Our target was a DUF3291 domain-containing protein from Maricaulis, with this sequence: MARHLAQLNIAWMRGSIDDPVMADFVGAIDSVHKLAGRSPGFVRIVPDNGYQPWGDPKALPNLTVWEDINSLRDFTYRSAHGNLFSKRDKWFVSPGRAHMALWWFDDTGDGPDYDDAIRRLDHLQQNGPSPEAFTFGQPYDVDGVPLGMPSENRMKTDVD

We started from this 64-residue minibinder: DVEEFYKLGSGDLSEEEFNKAFEKMKKMFNKLLDKYEKGELKDPKDQEILQQLMTILEDMAPFI

Co-folded model of the target and the binder:
Amino acid sequence: MARHLAQLNIAWMRGSIDDPVMADFVGAIDSVHKLAGRSPGFVRIVPDNGYQPWGDPKALPNLTVWEDINSLRDFTYRSAHGNLFSKRDKWFVSPGRAHMALWWFDDTGDGPDYDDAIRRLDHLQQNGPSPEAFTFGQPYDVDGVPLGMPSENRMKTDVD
Amino acid sequence: DVEEFYKLGSGDLSEEEFNKAFEKMKKMFNKLLDKYEKGELKDPKDQEILQQLMTILEDMAPFI
């Protein structure tokens, strides 16, 4: 049994996944998922099977599992995602809420569960970062201890 | 410094302006992150810049 890091991301589409403008997004995300599969520390993509966050047909989820936060951070920020960021307004509305959450879980080879992932994202929205759900800017370790990000006011254990 | 990067979330930039600023921000972020991961990011100002860049990037990454 391993302690792994889950990441949930939600994007809200402007229209339907079947709209012609979404074809280039679908192609781009397939390439991103293949790159993730070759990245150090990647464990798996959790299939959504048509799951609709909050019952919202425009809310598109992505749930992945990683060995540690450095692996996920390296994939997220160091890989060639630039064209996705510049085109996001073409596909998605700007979120007015928390749209990404991280958490540690006991990985038995299945999950995490999408309903639990949404509950954690809602917890992050309502309460801010905690060991139950956090962000890259305010991360926690496997024991729920705040990890150092370079902000003296936010990091009680960061001595650098 | 990071002031030019706060405009990335504003919607006020052309696609060309966005791409140029974004690549510049990504290069700065990667340099600071490399130092942080090696335990070499000691200057409190640089630590704060890395935190600010992380926040900007998280706000802009709606899917992945």
């Amino acid at each position: 049994m391993a302690r792994h890091l889950a990441q949930l991301n939600i994007a809200w589409m402007r229209g339907s996944i079947d709209d012609p403008v979404m074809a280039d997004f679908v192609g781009a995300i397939d390439s991103v998922h293949k790159l993730a599969g070759r990245s150090p520390g990647f464990v798996r993509i959790v299939p959504d099977n048509g799951y609709q966050p909050w019952g919202d047909p425009k809310a598109l989820p992505n749930l992945t599992v990683w060995e540690d936060i450095n692996s996920l951070r390296d994939f997220t920020y160091r890989s060639a995602h630039g064209n996705l960021f510049s085109k996001r307004d073409k596909w998605f509305v700007s979120p007015g809420r928390a749209h990404m959450a991280l958490w540690w879980f006991d990985d038995t080879g299945d999950g995490p569960d999408y309903d639990d992932a949404i509950r954690r994202l809602d917890h992050l929205q309502q309460n801010g970062p905690s060991p139950e759900a956090f962000t890259f800017g305010q991360p926690y370790d496997v024991d729920g201890v705040p990890l150092g990000m370079p902000s003296e006011n936010r990091m009680k254990t960061d001595v650098d | 410094d990071v002031e030019e990067f706060y405009k990335l979330g504003s919607g006020d930039l052309s696609e060309e302006e966005f791409n140029k600023a974004f690549e510049k921000m990504k290069k700065m972020f990667n340099k600071l992150l490399d130092k942080y991961e090696k335990g070499e990011l000691k200057d409190p100002k640089d630590q704060e810049i890395l935190q600010q860049l992380m926040t900007i990037l998280e706000d802009m990454a709606p899917f992945i």

Every structure and binding outcome here was computed, and none was measured.

Trial 1 made the edits L57F/M60L in the binder's third helix. The starting design had no reliable placement on the target, so the old residues had no assignable contacts. The variant was predicted to bind about as tightly, and we kept the start. Both new side chains reached target Phe85, and Phe57 also met target Tyr77, to no evident benefit.

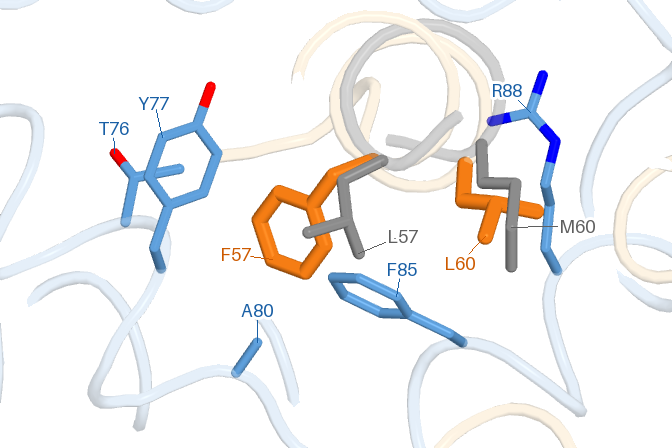
L57F/M60L near target Tyr77 and Phe85, with old side chains gray, new ones orange and target residues blue. In every panel, a dashed line is a polar contact in that particular model; some don't hold up in repeat predictions, and the text doesn't count them.

Trial 2 tried F22L/F63Y, in the second helix and the tail, again with no known contacts beforehand. The variant lost predicted affinity and was dropped. Its placement was also uncertain, leaving no structural explanation.

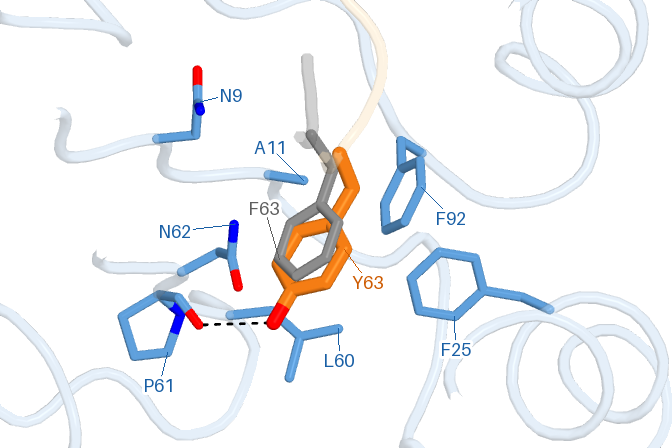
F63Y near target Asn9, Phe25 and Phe92.

Trial 3 changed two equally unplaced residues with F22A/Q51E. This was computed to destabilize binding and was set aside. Once more, there were no trustworthy contacts to interpret.

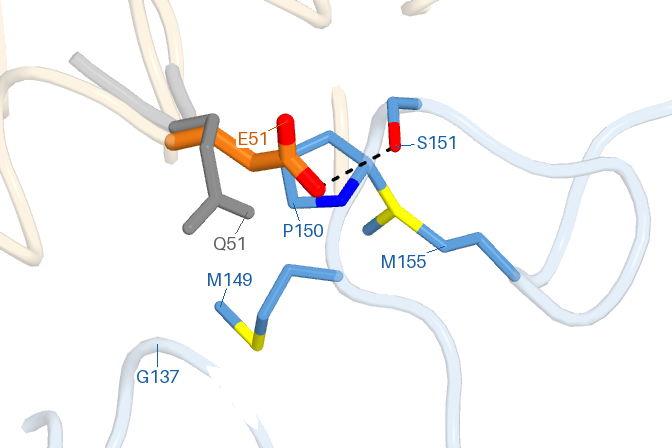
Q51E near target Met149 and Pro150.

Trial 4 brought F29L/A61N, in the second helix and tail of the still unplaced start. This variant was predicted to bind more tightly and became the working design. The binder now had a definite position, with Leu29 against target Tyr77 and Asn61 against target Phe85. Either edit may have helped seat it on those rings.

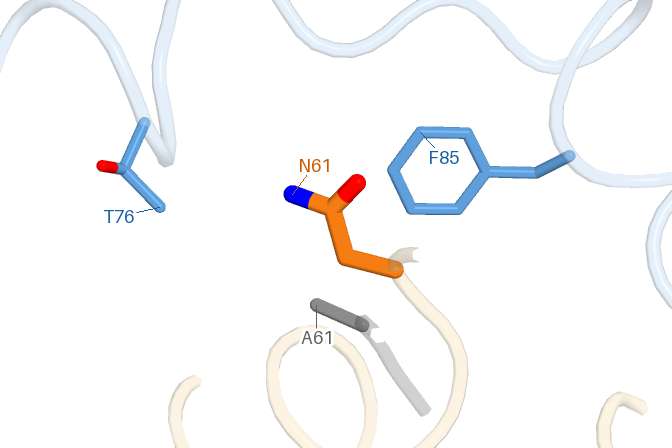
A61N near target Thr76 and Phe85.

Trial 5 was K26M/N61A. Binder Lys26 had hydrogen-bonded to the backbone of target Arg78 and Ala80, while Asn61 lay against target Phe85. Predicted affinity fell, so both residues stayed. The variant no longer settled convincingly on the target, perhaps because methionine cannot make those bonds, or because the tail needed its asparagine.

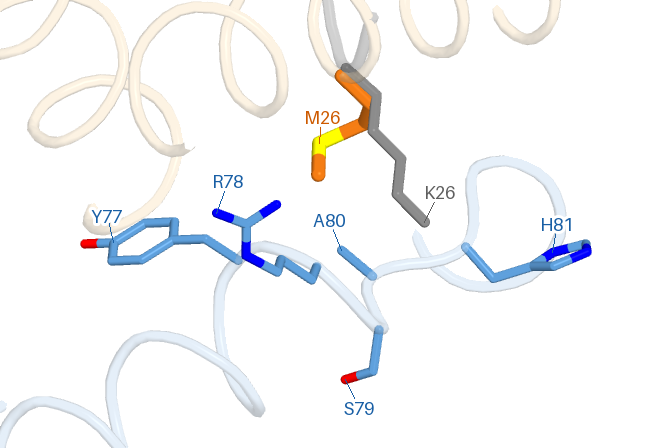
K26M laid onto the earlier design's pose, near target Arg78 and Ala80.

Trial 6 was F22Y/E58R. Binder Phe22 had covered target Ala80, His81, Gly82 and Phe85, and Glu58 had touched target Met100. The pair was modelled as destabilizing for binding and was discarded. Placement again became uncertain. An added hydroxyl in a snug site, or the reversed charge, could have been responsible.

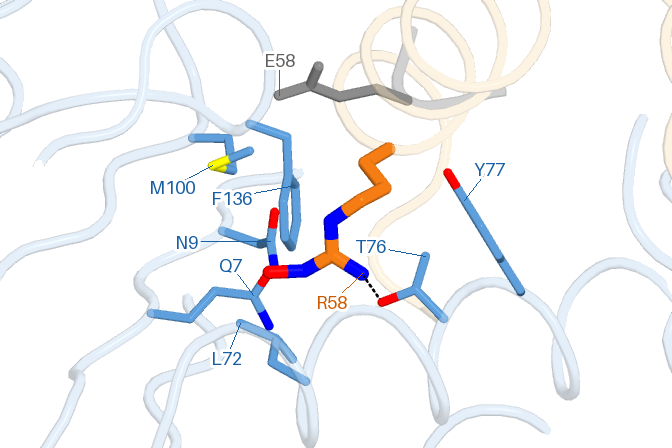
E58R near target Gln7, Met100 and Phe136.

Trial 7 introduced L33F/M60L. Binder Leu33 had touched target Arg78, while Met60 met target Phe85 and Arg88, bonding to the latter through its backbone. The variant was expected to bind more tightly, and we carried both edits forward. Phe33 lay across target Arg73, Asp74 and Tyr77, and Leu60 kept only target Phe85. Binder Asn30 and Tyr36 gained hydrogen bonds to target Tyr77 and Asn70, although Asp34 lost its salt bridge to target Arg78. The broad ring plausibly covered this target helix better, but neither edit was tested alone.

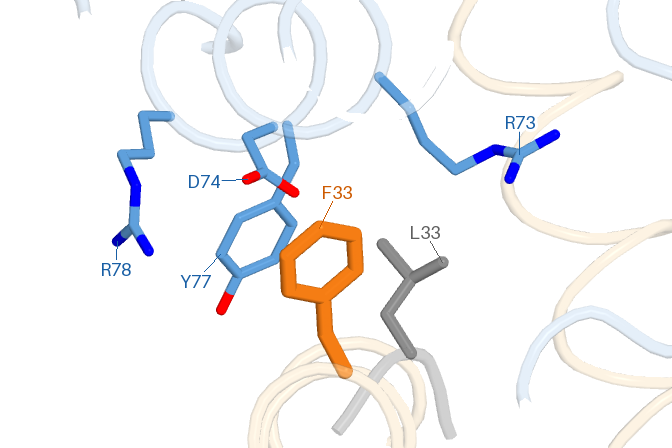
L33F near target Arg73, Asp74 and Tyr77.

Trial 8 tried N30R/L57I. Binder Asn30 had hydrogen-bonded to target Tyr77, and Leu57 had nestled among target Thr76, Ala80 and Phe85. The variant lost computed affinity and was dropped. Arg30 touched the tyrosine without bonding, and Ile57 reached only target Ala80. The lost bond may have mattered, as may isoleucine's branching closer to the backbone.

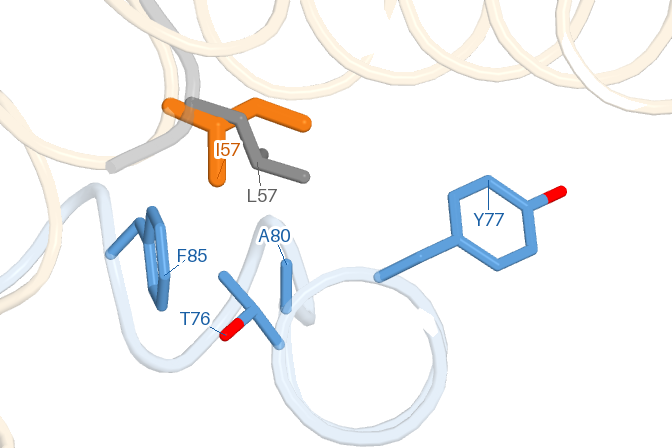
L57I near target Thr76, Ala80 and Phe85.

Trial 9 combined F18V/Q47L/I64F. Binder Phe18 had rested on target Phe85 and Ser86. Gln47 had met target Met149 and Pro150 and bonded to Ser151, while Ile64 touched target Phe75 and made a backbone bond to Asn9. The predicted effect on binding was strongly destabilizing, and none was kept. Val18 no longer reached target Phe85, both hydrogen bonds vanished, and Phe64 extended to target Val32 and His33. The binder shifted and gave up contacts with target Tyr77, which probably added to the cost.

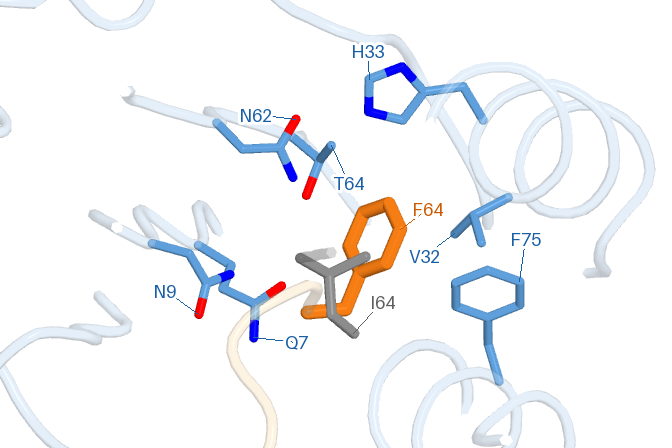
I64F near target Val32, His33 and Phe75.

Trial 10 was Q47M/T55S/E58L. Binder Gln47 had the contacts just described, Thr55 grazed target Phe136 and Gly137, and Glu58 hydrogen-bonded to target Gln7 while touching Met100 and Phe136. Predicted affinity dropped sharply, so the working design stood. No dependable placement remained, possibly because the bonding side chains at 47 and 58 went together.

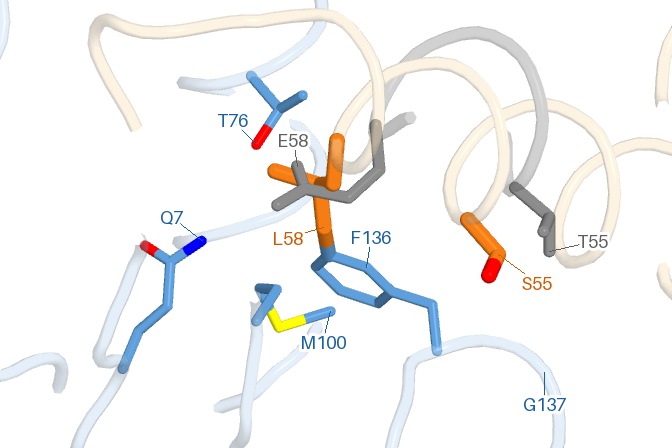
E58L/T55S near target Gln7, Met100 and Phe136.

Trial 11 paired K26M/I64L. Binder Lys26 had touched target Tyr77 and bonded to the backbone of Ala80, and Ile64 still met target Asn9 and Phe75. The variant was predicted to bind less tightly and was set aside. Met26 stayed on target Tyr77 and Leu64 touched target Val32 and Phe75, but both hydrogen bonds were gone. Greasy contact apparently did not make up for them.

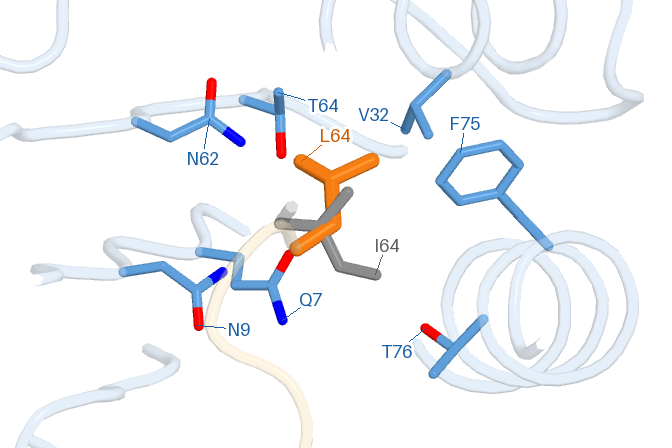
I64L near target Asn9, Val32 and Phe75.

Trial 12 tried K26Q/F33Y/M54F. Binder Lys26 had its bond to target Ala80, Phe33 covered target Arg73, Asp74 and Tyr77, and Met54 lay on target Arg73, Thr76 and Tyr77. The variant roughly kept its predicted affinity and was not adopted. Tyr33 hydrogen-bonded to target Asp74 and Phe54 added target Phe136, but Gln26 only brushed target Ala80, and binder Leu57 left target Phe85. Gains and losses may have cancelled.

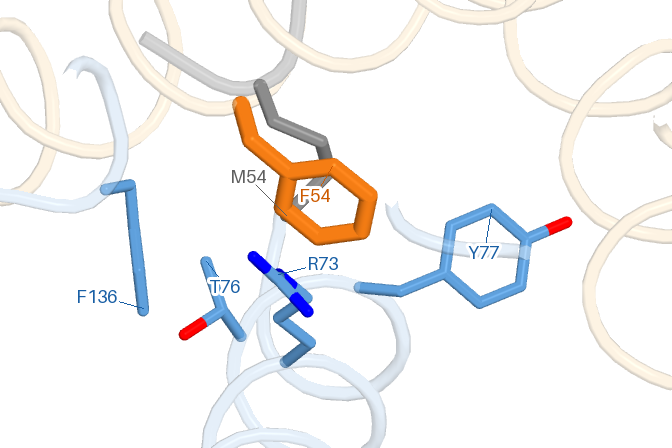
M54F near target Arg73, Tyr77 and Phe136.

Trial 13 was L50Y/M54E. Binder Leu50 had touched target Pro150, and Met54 still sat on target Arg73, Thr76 and Tyr77. The pair was computed to stabilize binding and entered the working design. Both new side chains hydrogen-bonded to target Tyr77, and Glu54 formed a salt bridge with target Arg73. Binder Asn30 and Tyr36 lost their hydrogen bonds, but giving the target's charge and hydroxyl these polar partners seemed a worthwhile exchange.

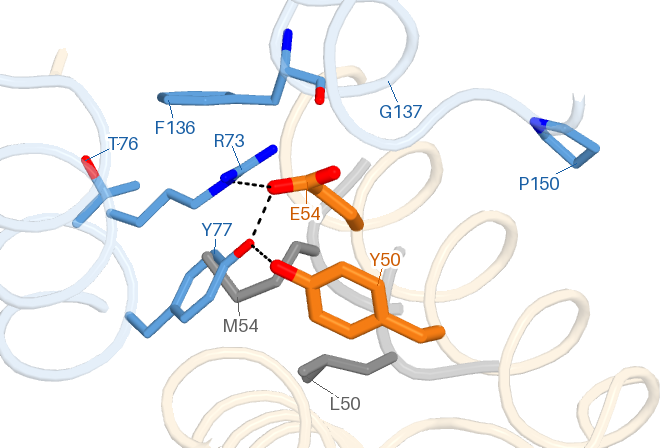
M54E/L50Y near target Arg73, Tyr77 and Pro150.

Trial 14 combined E37K/E58I/I64Q. Binder Glu37 had grazed target Asn70, and Glu58 had touched target Met100. Ile64 had met target Ile29, Val32 and Phe75, with a backbone bond to Asn9. The variant was predicted to bind far more tightly, and all three edits were kept. Lys37 formed a salt bridge with target Asp74, Ile58 leaned on target Phe136, and Gln64 lay against target Gln7 and Asn9, with a backbone bond to Asn62. Each looked a sensible match, pairing opposite charges, nonpolar surfaces or amides, but the credit could not be divided.

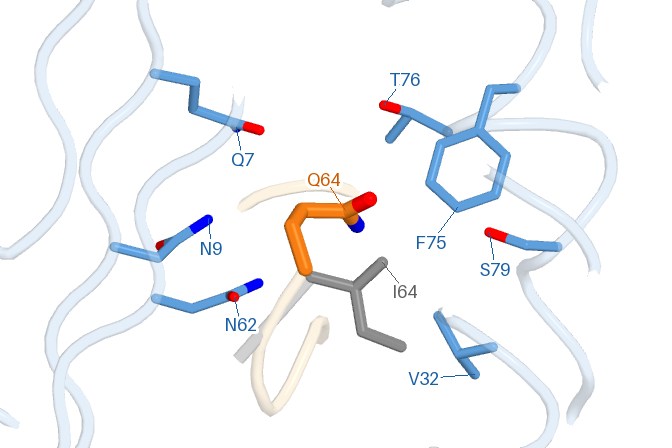
I64Q near target Gln7, Asn9 and Asn62.

Trial 15 tried E23D/D59P. Binder Glu23 had skimmed target His81 and Gly82, and Asp59 had made a backbone hydrogen bond to target Arg88. The variant lost a great deal of predicted affinity and was discarded. It could not be placed reliably. Proline lacks an amide hydrogen and may have distorted the end of the third helix, though E23D could also have contributed.

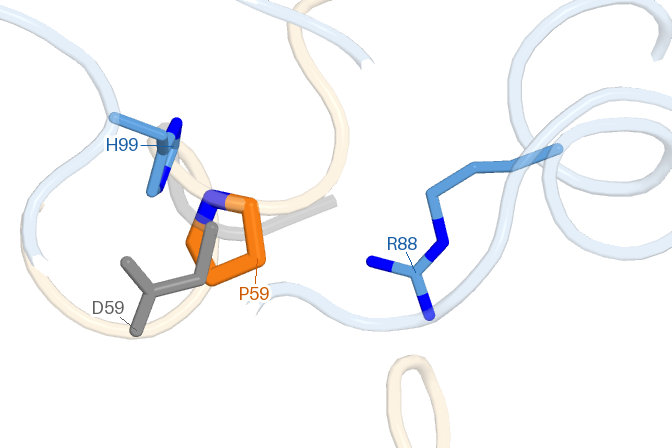
D59P laid onto the earlier design's pose, near target Arg88 and His99.

Trial 16 was F33Y/E54Q. Binder Phe33 had spanned target Asn70, Arg73, Asp74 and Tyr77, while Glu54 bonded to target Arg73 and Tyr77. The pair was modelled as strongly destabilizing for binding and was dropped. Tyr33 bonded to target Asp74, but Gln54 scarcely reached target Arg73, and binder Tyr50 lost its bond to target Tyr77. Since F33Y had been tolerated in trial 12, the missing charge seemed the likelier cause, although the accompanying residues differed.

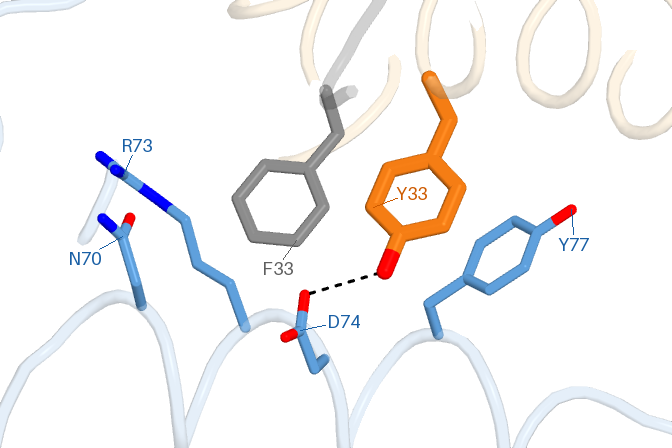
F33Y near target Arg73, Asp74 and Tyr77.

The best design overall came from trial 14 and carried F29L/L33F/E37K/L50Y/M54E/E58I/M60L/A61N/I64Q. It had a confidently modelled interface and was predicted to bind far better than the start.

Its sequence was: DVEEFYKLGSGDLSEEEFNKAFEKMKKMLNKLFDKYKKGELKDPKDQEIYQQLETILIDLNPFQ

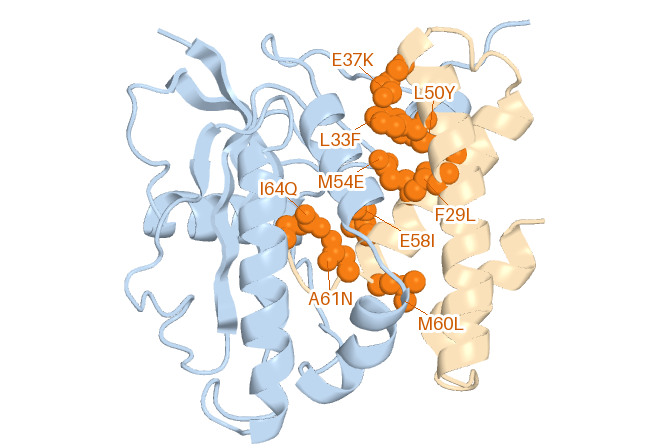
The whole final complex, with the target pale blue, the binder pale orange and side chains that differ from the start as orange spheres.

So what did this target want? The predictions favored surrounding target Tyr77 with nonpolar side chains from binder Leu29, Phe33 and Leu57, plus hydrogen bonds from Tyr50 and Glu54. Alongside, they favored complementary charges, with an acid at binder position 54 for target Arg73 and a base at 37 for target Asp74. Binder Lys26 supplied a donor for the target's backbone at Ala80.

Target Phe85 formed another center, enclosed by binder Phe18, Phe22, Leu60, Asn61 and Pro62. Binder Ile58 and Phe63 offered nonpolar surface to target Phe136 and Phe25 respectively, and polar Gln64 ended the chain among the target's amides.

The predictions went against variants that shrank the binder's rings at 18 or 22, put methionine at 26, swapped Glu54 for glutamine, or placed proline at 59. Hydrophobicity alone was a poor guide, since leucine at 58 belonged to a large predicted loss and isoleucine to a large gain. Because edits always came in groups, these preferences held most securely as combinations.